# Reading a nanobody interface on an Enterobacterales regulatory protein

The binder, a nanobody, covers a mostly helical patch on a regulatory protein from Enterobacterales, where polar and positively charged side chains lie beside a small hydrophobic stretch. All structures and binding effects here are computed, not measured in a laboratory.

Target sequence: MKRETQKEHNGSFAPDSKEPVINRIFKLVDRYRSRNEAAKAWGININTLQNYYKRKDLSPVPRKTLLEKIAQCEGVSLEWLQTGEGKNQK

Starting nanobody: QVQLQESGGGLVQPGGSLRLSCAASGSISGAGLVGWYRQAPGKQREPVAISSSDGETTYAEPVKGRFTISRDNAQNKVYLQMNSLKPEDTAVYYCWLDFQEYDSESWGQGTQVTVSS

Backbone model:
């Protein structure tokens, strides 16, 4: 089941924009049974995703082409994925 | 498992430089990640710099622009060039490899870096 995040009674405020992009990526991964299943759904190498997970405490920023693929697959805007601002669109 | 031996630590004045080397007993080309961690007295071990096999590098904020990680897969070595050293860089530095195919990681024994006037 896909989690829906939106501007409810709290309005359309952007999420915390100080949060690293990698944290938002792994929030999207949490919608899947495993990192392997997320990588399969996104058509990316599981080792790529695993390597980002192991580095997440350093707040890595994946290349734009990877971010575009994740955003497209998940139906979210690239702006939201990169910055936490804007609409979390599907 | 691959064994790791660090070298190049020592005592240096603020503003100085050191180059840490990590020699691996076997091939590092299969490691998805190589990196350096450090542990200051009374603190938890923390990542400093990590390089992926595709060449991406990631650094802790306090060392960005001052430290550079590199790897030499042909010689099975990992390096950390540390420039503009500060007293807060004082720590034991550990070499680290991760072979995610085997859910296996290796740690060196550590090398002391002390930055003091």
């Amino acid at each position: 089941m896909k989690r829906e995040t939106q501007k409810e009674h709290n309005g359309s405020f952007a999420p915390d924009s100080k949060e690293p992009v990698i944290n938002r990526i792994f929030k999207l991964v949490d919608r899947y049974r495993s990192r392997n299943e997320a990588a399969k759904a996104w058509g990316i190498n599981i080792n790529t995703l695993q390597n980002y997970y192991k580095r997440k405490d350093l707040s890595p920023v994946p290349r734009k082409t990877l971010l575009e693929k994740i955003a497209q697959c998940e139906g979210v805007s690239l702006e939201w994925l990169q910055t936490g601002e804007g609409k979390n669109q599907k | 498992q691959v064994q790791l031996q660090e070298s190049g630590g020592g005592l240096v004045q603020p503003g100085g430089s050191l180059r840490l080397s990590c020699a691996a007993s076997g091939s590092i080309s299969g490691a998805g990640l190589v990196g350096w961690y450090r542990q200051a007295p009374g603190k938890q071990r923390e990542p400093v710099a990590i390089s992926s096999s595709d060449g991406e590098t990631t650094y802790a904020e306090p060392v960005k622009g001052r430290f550079t990680i590199s790897r030499d897969n042909a010689q099975n070595k990992v390096y950390l060039q540390m420039n503009s050293l500060k007293p807060e860089d004082t720590a034991v530095y550990y070499c680290w490899l991760d072979f995610q195919e085997y859910d296996s990681e290796s740690w060196g024994q550590g090398t002391q870096v002390t930055v003091s006037s």

Numbering runs sequentially along each chain rather than following an antibody scheme. At the start, the binder's CDR1 residue L33 rests against target N51, K54 and R55. In CDR2, I50, E56 and T58 surround target R55, while framework P47 meets target L58. In CDR3, D98 pairs with target K54 and Q100 with target N51.

Every mutation is in the binder, and each variant is compared with the incumbent, the best design so far.

## CDR2 and its neighbors

What predicted consequence do L33->T, I50->W, E56->D and T58->L together have for binding?

Prediction: Binding becomes weaker, and the starting design stays. No reliable pose emerges. All four original residues contact target R55, so shortening E56's reach, removing T58's hydroxyl or altering the packing could each contribute.

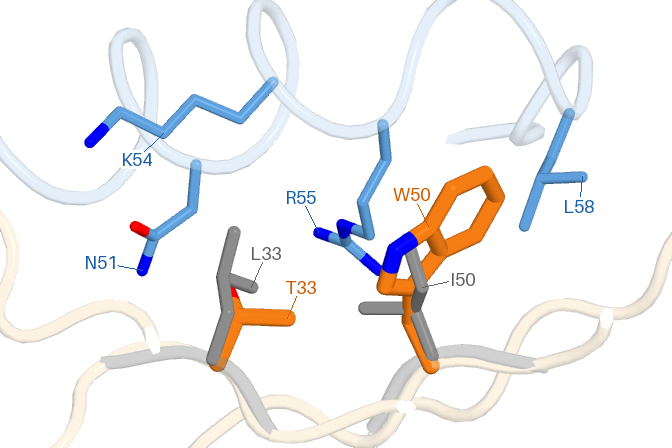
I50->W and L33->T overlaid on the earlier pose near target N51, K54, R55 and L58, with old side chains gray, new ones orange and target residues blue. Here and below, any dashes link polar atoms that lie close in one sampled model; a bond that most other predictions lack is treated as absent in the text.

If T58->N were the only difference from the incumbent, would predicted binding remain the same?

Prediction: No, it would increase greatly, and this variant becomes the incumbent. Like threonine, N58 hydrogen-bonds to target R55 and lies against target L58 and P60. The unchanged contacts do not explain the gain, though the amide may offer better bonding geometry.

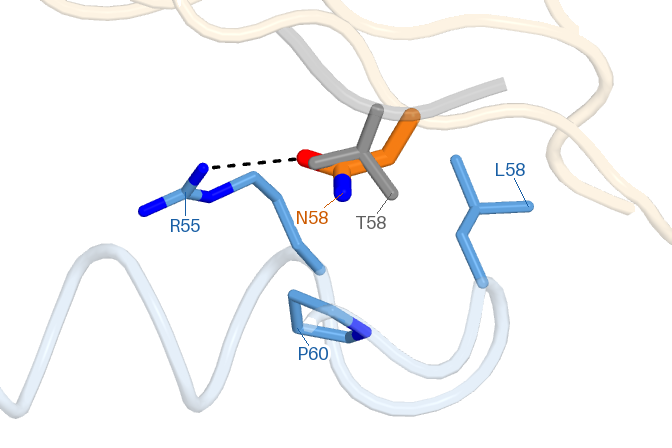
T58->N beside target R55, L58 and P60.

Do you estimate that S52->T, N58->F, Y59->L and D103->M improve, impair or maintain binding?

Prediction: They likely impair it severely, and the complex cannot be modelled confidently. Binder S52, Y59 and D103 only graze the target. Phenylalanine cannot reproduce N58's hydrogen bond to target R55, making it a plausible but unproven cause.

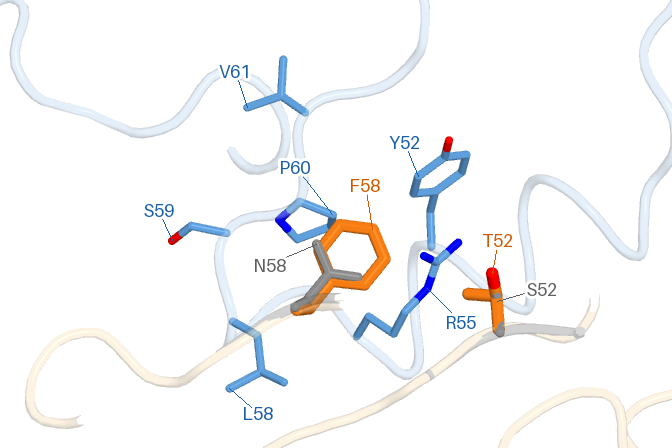
N58->F and S52->T overlaid on the earlier pose near target R55, L58 and P60.

## CDR3 and CDR2 along the target helix

True or false: D98->E, Q100->N, E101->R and E105->D are predicted to strengthen binding.

Prediction: True, binding improves, and all four carry forward. E98 keeps the salt bridge to target K54, while N100, like the glutamine before it, touches target N47 and hydrogen-bonds to N51. Binder positions 101 and 105 make no stable contact before or after. The contacts leave the gain unexplained.

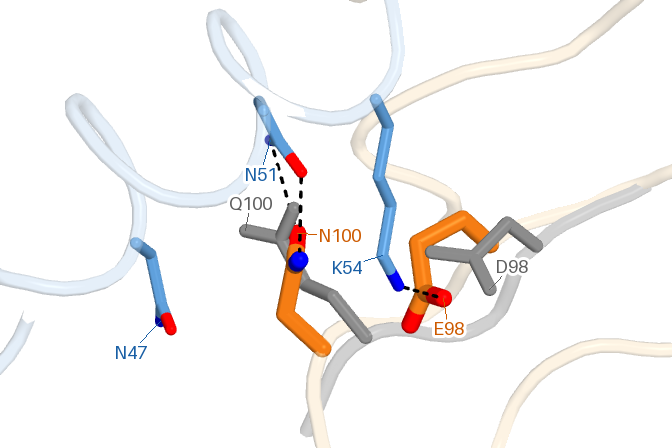
Q100->N and D98->E beside target N47, N51 and K54.

Is the N58->Q variant predicted to strengthen or weaken binding?

Prediction: It weakens binding sharply, with no dependable pose. Glutamine keeps the amide and adds just one methylene, which suggests that the niche between target R55, L58 and P60 is sensitive to length.

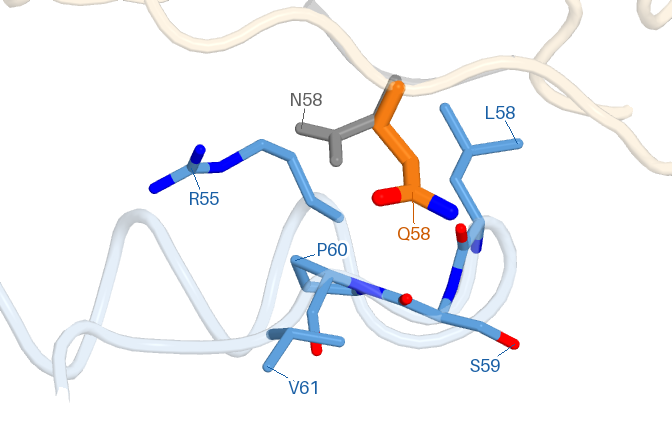
N58->Q overlaid on the earlier pose near target R55, L58 and P60.

What do S52->D and E98->W do to predicted binding?

Prediction: Binding becomes stronger, and both join the incumbent. Where serine barely reached target R55, D52 presses against it and forms a salt bridge. W98 gives up the salt bridge to target K54 but still lies against it, as suits a broad ring beside lysine's hydrocarbon stem. Either mutation, or both, could supply the gain.

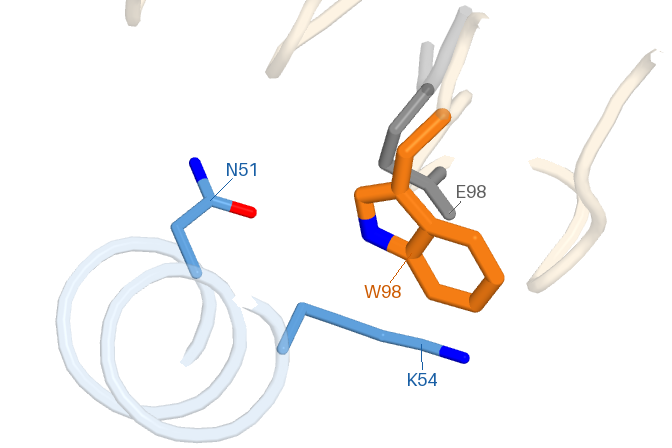
E98->W beside target N51 and K54.

With Y59->F and N100->D as the only differences, would predicted binding remain the same?

Prediction: No, it would fall steeply, and the pose shifts. Binder position 59 still just brushes target L58. D100 loses the hydrogen bond to target N51 and scarcely meets it or N47. Asparagine's donor group may matter, although the two mutations are not separated.

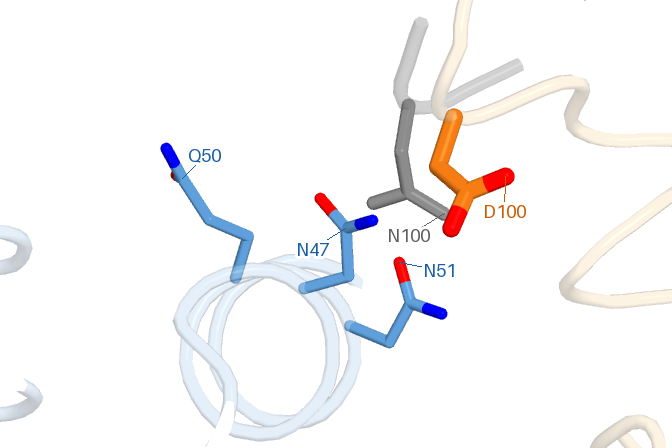
N100->D beside target N47, Q50 and N51.

## The central contacts around target N51 and R55

Are L33->I and Y59->R likely to improve, impair or maintain binding?

Prediction: They likely impair it greatly, leaving the pose uncertain. Isoleucine branches closer to the backbone than leucine and may fit poorly against target N51, K54 and R55. Arginine also brings positive charge toward an already positive surface.

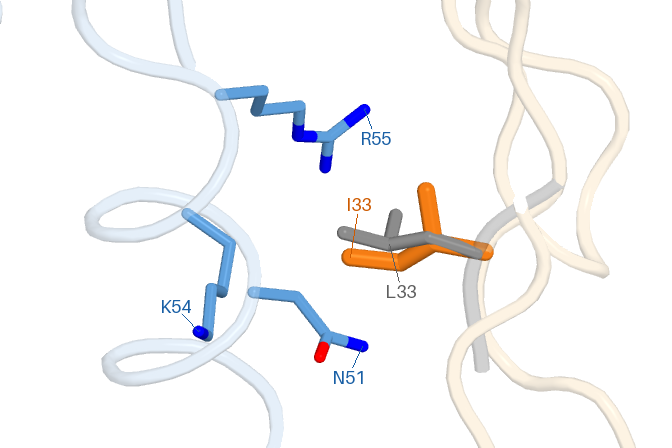
L33->I overlaid on the earlier pose near target N51, K54 and R55.

True or false: G32->A, E56->Q, N58->K and Y59->F strengthen modelled binding.

Prediction: False; binding gets much weaker, and no convincing pose is found. Binder G32 and Y59 are peripheral, but E56 hydrogen-bonds to target Y52 and pairs with R55. Neutralizing it while placing lysine at binder position 58 plausibly makes that arginine's surroundings less favorable.

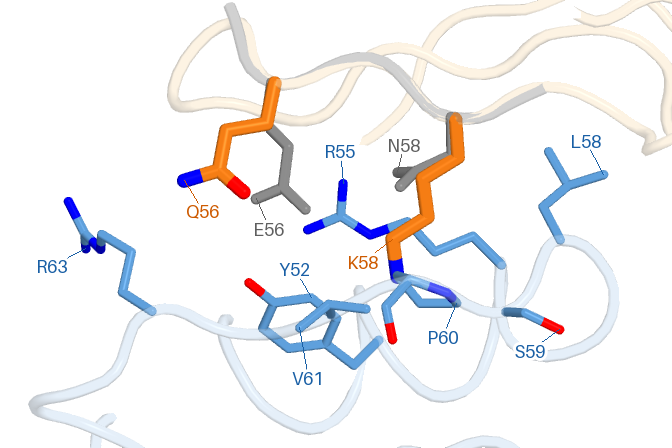
N58->K and E56->Q overlaid on the earlier pose near target Y52, R55, L58 and P60.

Should D52->Q, E56->L, Y59->F and N100->Y strengthen or weaken predicted binding?

Prediction: They weaken it greatly, and the binder cannot be placed reliably. Both carboxylates that pair with target R55 disappear, and a large ring replaces the amide beside target N51. The individual costs are unknown.

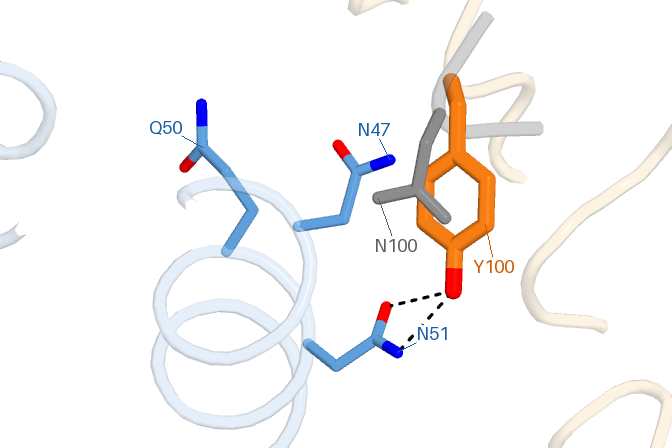
N100->Y overlaid on the earlier pose near target N47, Q50 and N51.

How does modelled binding respond to G32->Y, I50->W, N58->Y and W98->D?

Prediction: It becomes far weaker, without a trustworthy pose. Three bulky rings arrive, two replacing residues that fit against target R55 and L58, so crowding is a reasonable inference. The ring against target K54 is also removed.

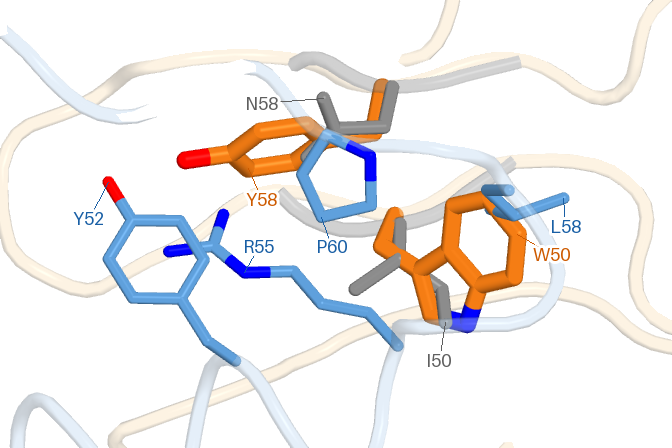
I50->W and N58->Y overlaid on the earlier pose near target Y52, R55, L58 and P60.

## CDR3 and CDR1 against target N47, N51 and K54

If N100->E were the only change, would predicted binding hold steady?

Prediction: No, it would decrease. Yet E100 still touches target N47 and hydrogen-bonds to N51. Binder W98 even gains contact with target Q50 and N51, and binder D105 forms a salt bridge with target K54. The contacts do not explain the decline; a charge may be costly to bury beside these neutral amides.

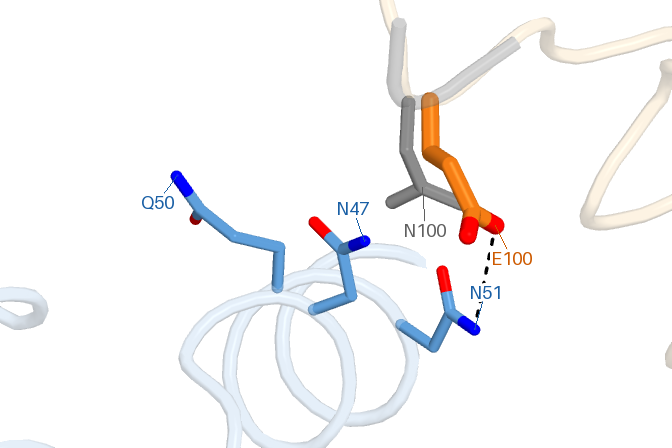
N100->E beside target N47, Q50 and N51.

What is your estimate for G32->A, L33->A, D52->M and D105->P: improved, impaired or maintained binding?

Prediction: It is likely much impaired. A33 retains only target K54 of leucine's three partners. M52 lies against target N51 and R55 but cannot form the salt bridge, and P105 loses a faint contact with target K54. Binder N58 leaves target P60, and N100 trades target N47 and N51 for a hydrogen bond to K54. New contacts from binder A32 to target K54 and binder P47 to target D57 apparently cannot compensate.

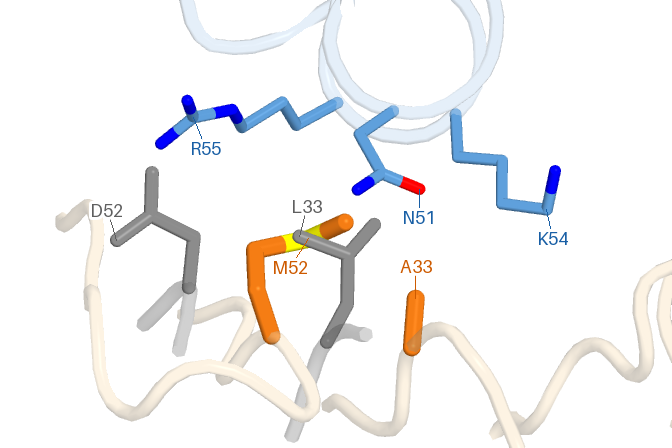
L33->A and D52->M beside target N51, K54 and R55.

True or false: L33->E with N58->W strengthens predicted binding.

Prediction: False; binding drops sharply, and the pose is unresolved. Glutamate might seem suited to target K54 and R55, but it sacrifices leucine's nonpolar packing. Tryptophan is also far larger than the asparagine it replaces, so either could be responsible.

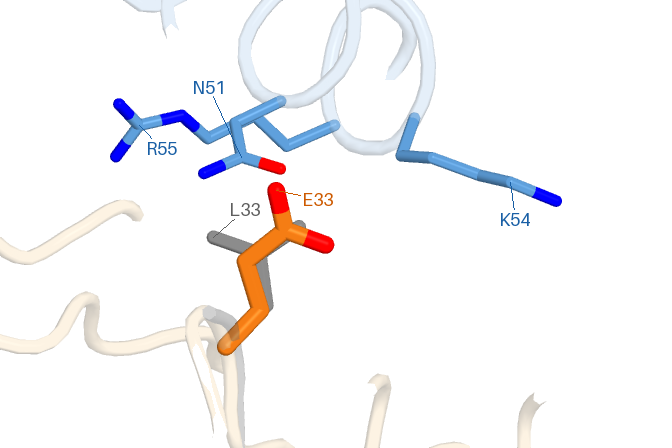
L33->E overlaid on the earlier pose near target N51, K54 and R55.

Is L33->R expected to strengthen or weaken binding?

Prediction: It weakens binding greatly, and no credible pose remains. This single mutation puts a long, positive side chain where leucine nestles against target N51, K54 and R55. Repulsion and poor fit are both plausible.

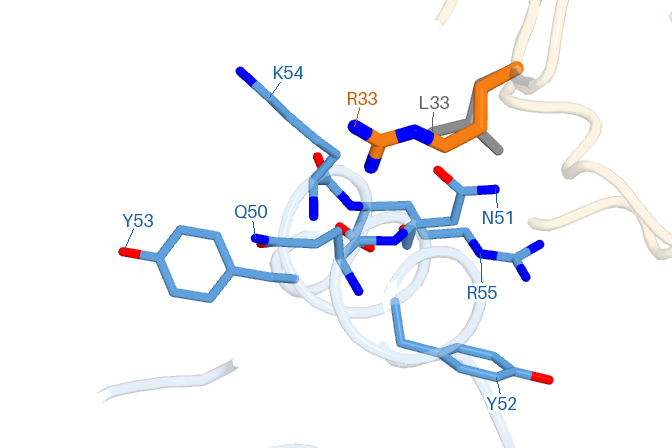
L33->R overlaid on the earlier pose near target N51, K54 and R55.

## Binder position 100 and its partners across the interface

What consequence do N58->Y and N100->Q have for computed binding?

Prediction: Binding becomes much weaker. Y58 touches target R55 but loses the hydrogen bond and the contacts with target L58 and P60. Q100 bonds to the backbone of target N47 instead of to N51. Binder D52 loses target R55 and binder L33 loses target N51, while binder P47 gains target D57 and W98 gains target Q50 and N51. Since glutamine at 100 served in earlier incumbents, tyrosine is the likelier disruptor.

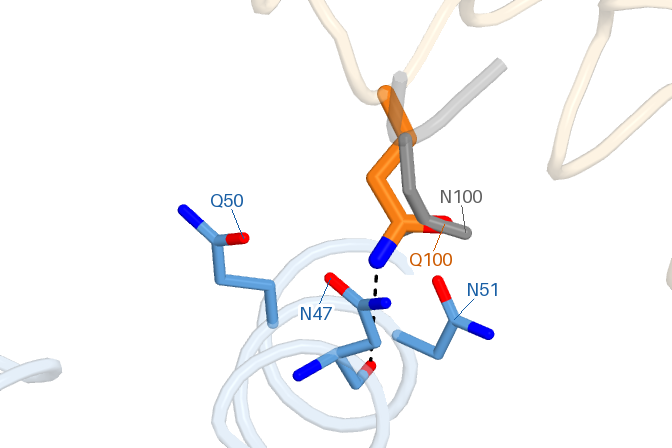
N100->Q beside target N47, Q50 and N51.

If G32->D, L33->F, Y59->F and N100->F were introduced, would predicted binding stay the same?

Prediction: No, it would decrease greatly, with no secure placement of the binder. Rings at binder positions 33 and 100 could crowd target N51, and F100 cannot supply asparagine's side-chain hydrogen bond.

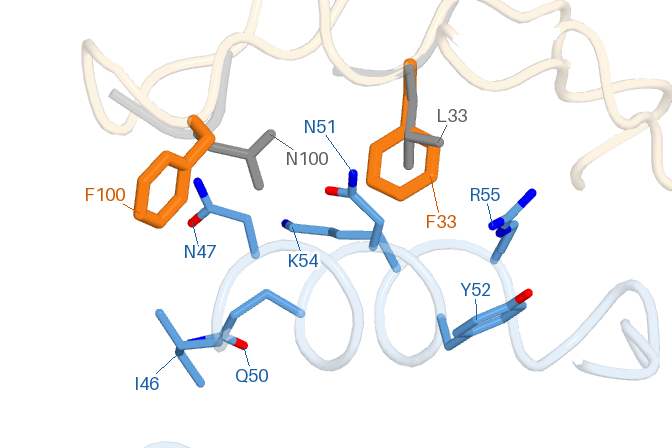
N100->F and L33->F overlaid on the earlier pose near target N47, N51, K54 and R55.

Would you expect L33->K, E56->D, Y59->L and N100->A to improve, impair or maintain binding?

Prediction: They likely impair it severely, and the pose is doubtful. Lysine adds positive charge near target K54 and R55, aspartate shortens the reach to target Y52 and R55, and alanine removes the amide facing target N51. Any of these could contribute.

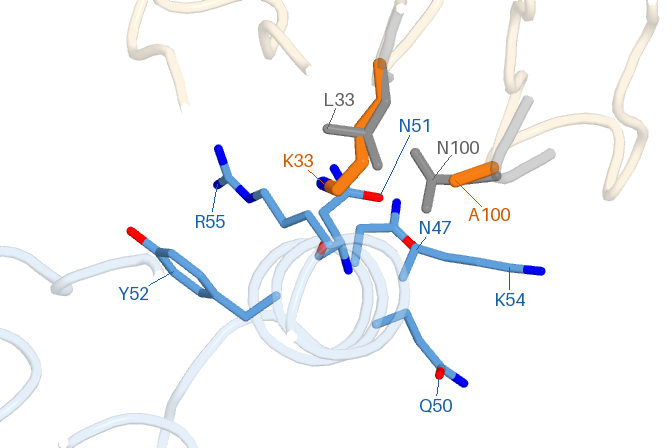
L33->K and N100->A overlaid on the earlier pose near target N47, N51, K54 and R55.

True or false: L33->M, D52->N, W98->Y and N100->I strengthen predicted binding.

Prediction: False; binding gets far weaker, and no pose is well supported. Methionine and tyrosine preserve the general character of their positions, but N52 lacks the charge that pairs with target R55, and I100 has no side-chain group to bond with target N51. No single cause is isolated.

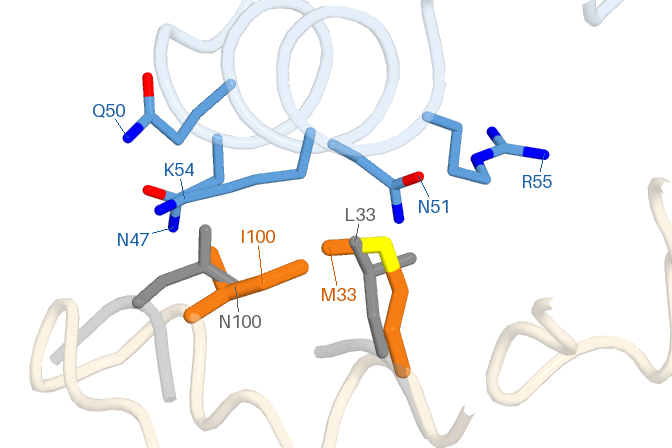
L33->M and N100->I beside target N47, N51, K54 and R55.

## What the target favors

The best design carries S52->D, T58->N, D98->W, Q100->N, E101->R and E105->D. Its predicted binding is much stronger than the start's, and its modelled interface is moderately confident.

Final nanobody: QVQLQESGGGLVQPGGSLRLSCAASGSISGAGLVGWYRQAPGKQREPVAISDSDGETNYAEPVKGRFTISRDNAQNKVYLQMNSLKPEDTAVYYCWLWFNRYDSDSWGQGTQVTVSS

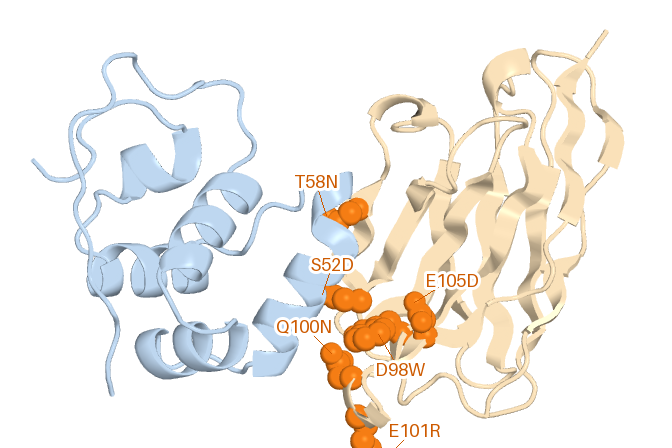
The final complex, with the target pale blue, the binder pale orange and side chains that differ from the start as orange spheres.

The predictions favor surrounding target R55 with acidic and compact polar side chains. Binder D52 and E56 supply salt bridges, with E56 also bonding to target Y52. Binder N58 adds a hydrogen bond while fitting against target L58 and P60, and it is the clearest individual gain.

Nonpolar packing supports this network: binder L33 against target N51, K54 and R55, binder I50 and P47 against target L58, and binder W96 and W98 against target K54. A salt bridge from binder position 98 appears dispensable. At position 100, the predictions favor a neutral amide facing target N47 and N51.

They disfavor lengthening binder N58, placing positive charge at 33 and placing an acid at 100. Other replacements of L33, bulky rings at 50 or 58, and loss of the acids at 52 and 56 also fare poorly, though only in combinations that leave their separate effects uncertain.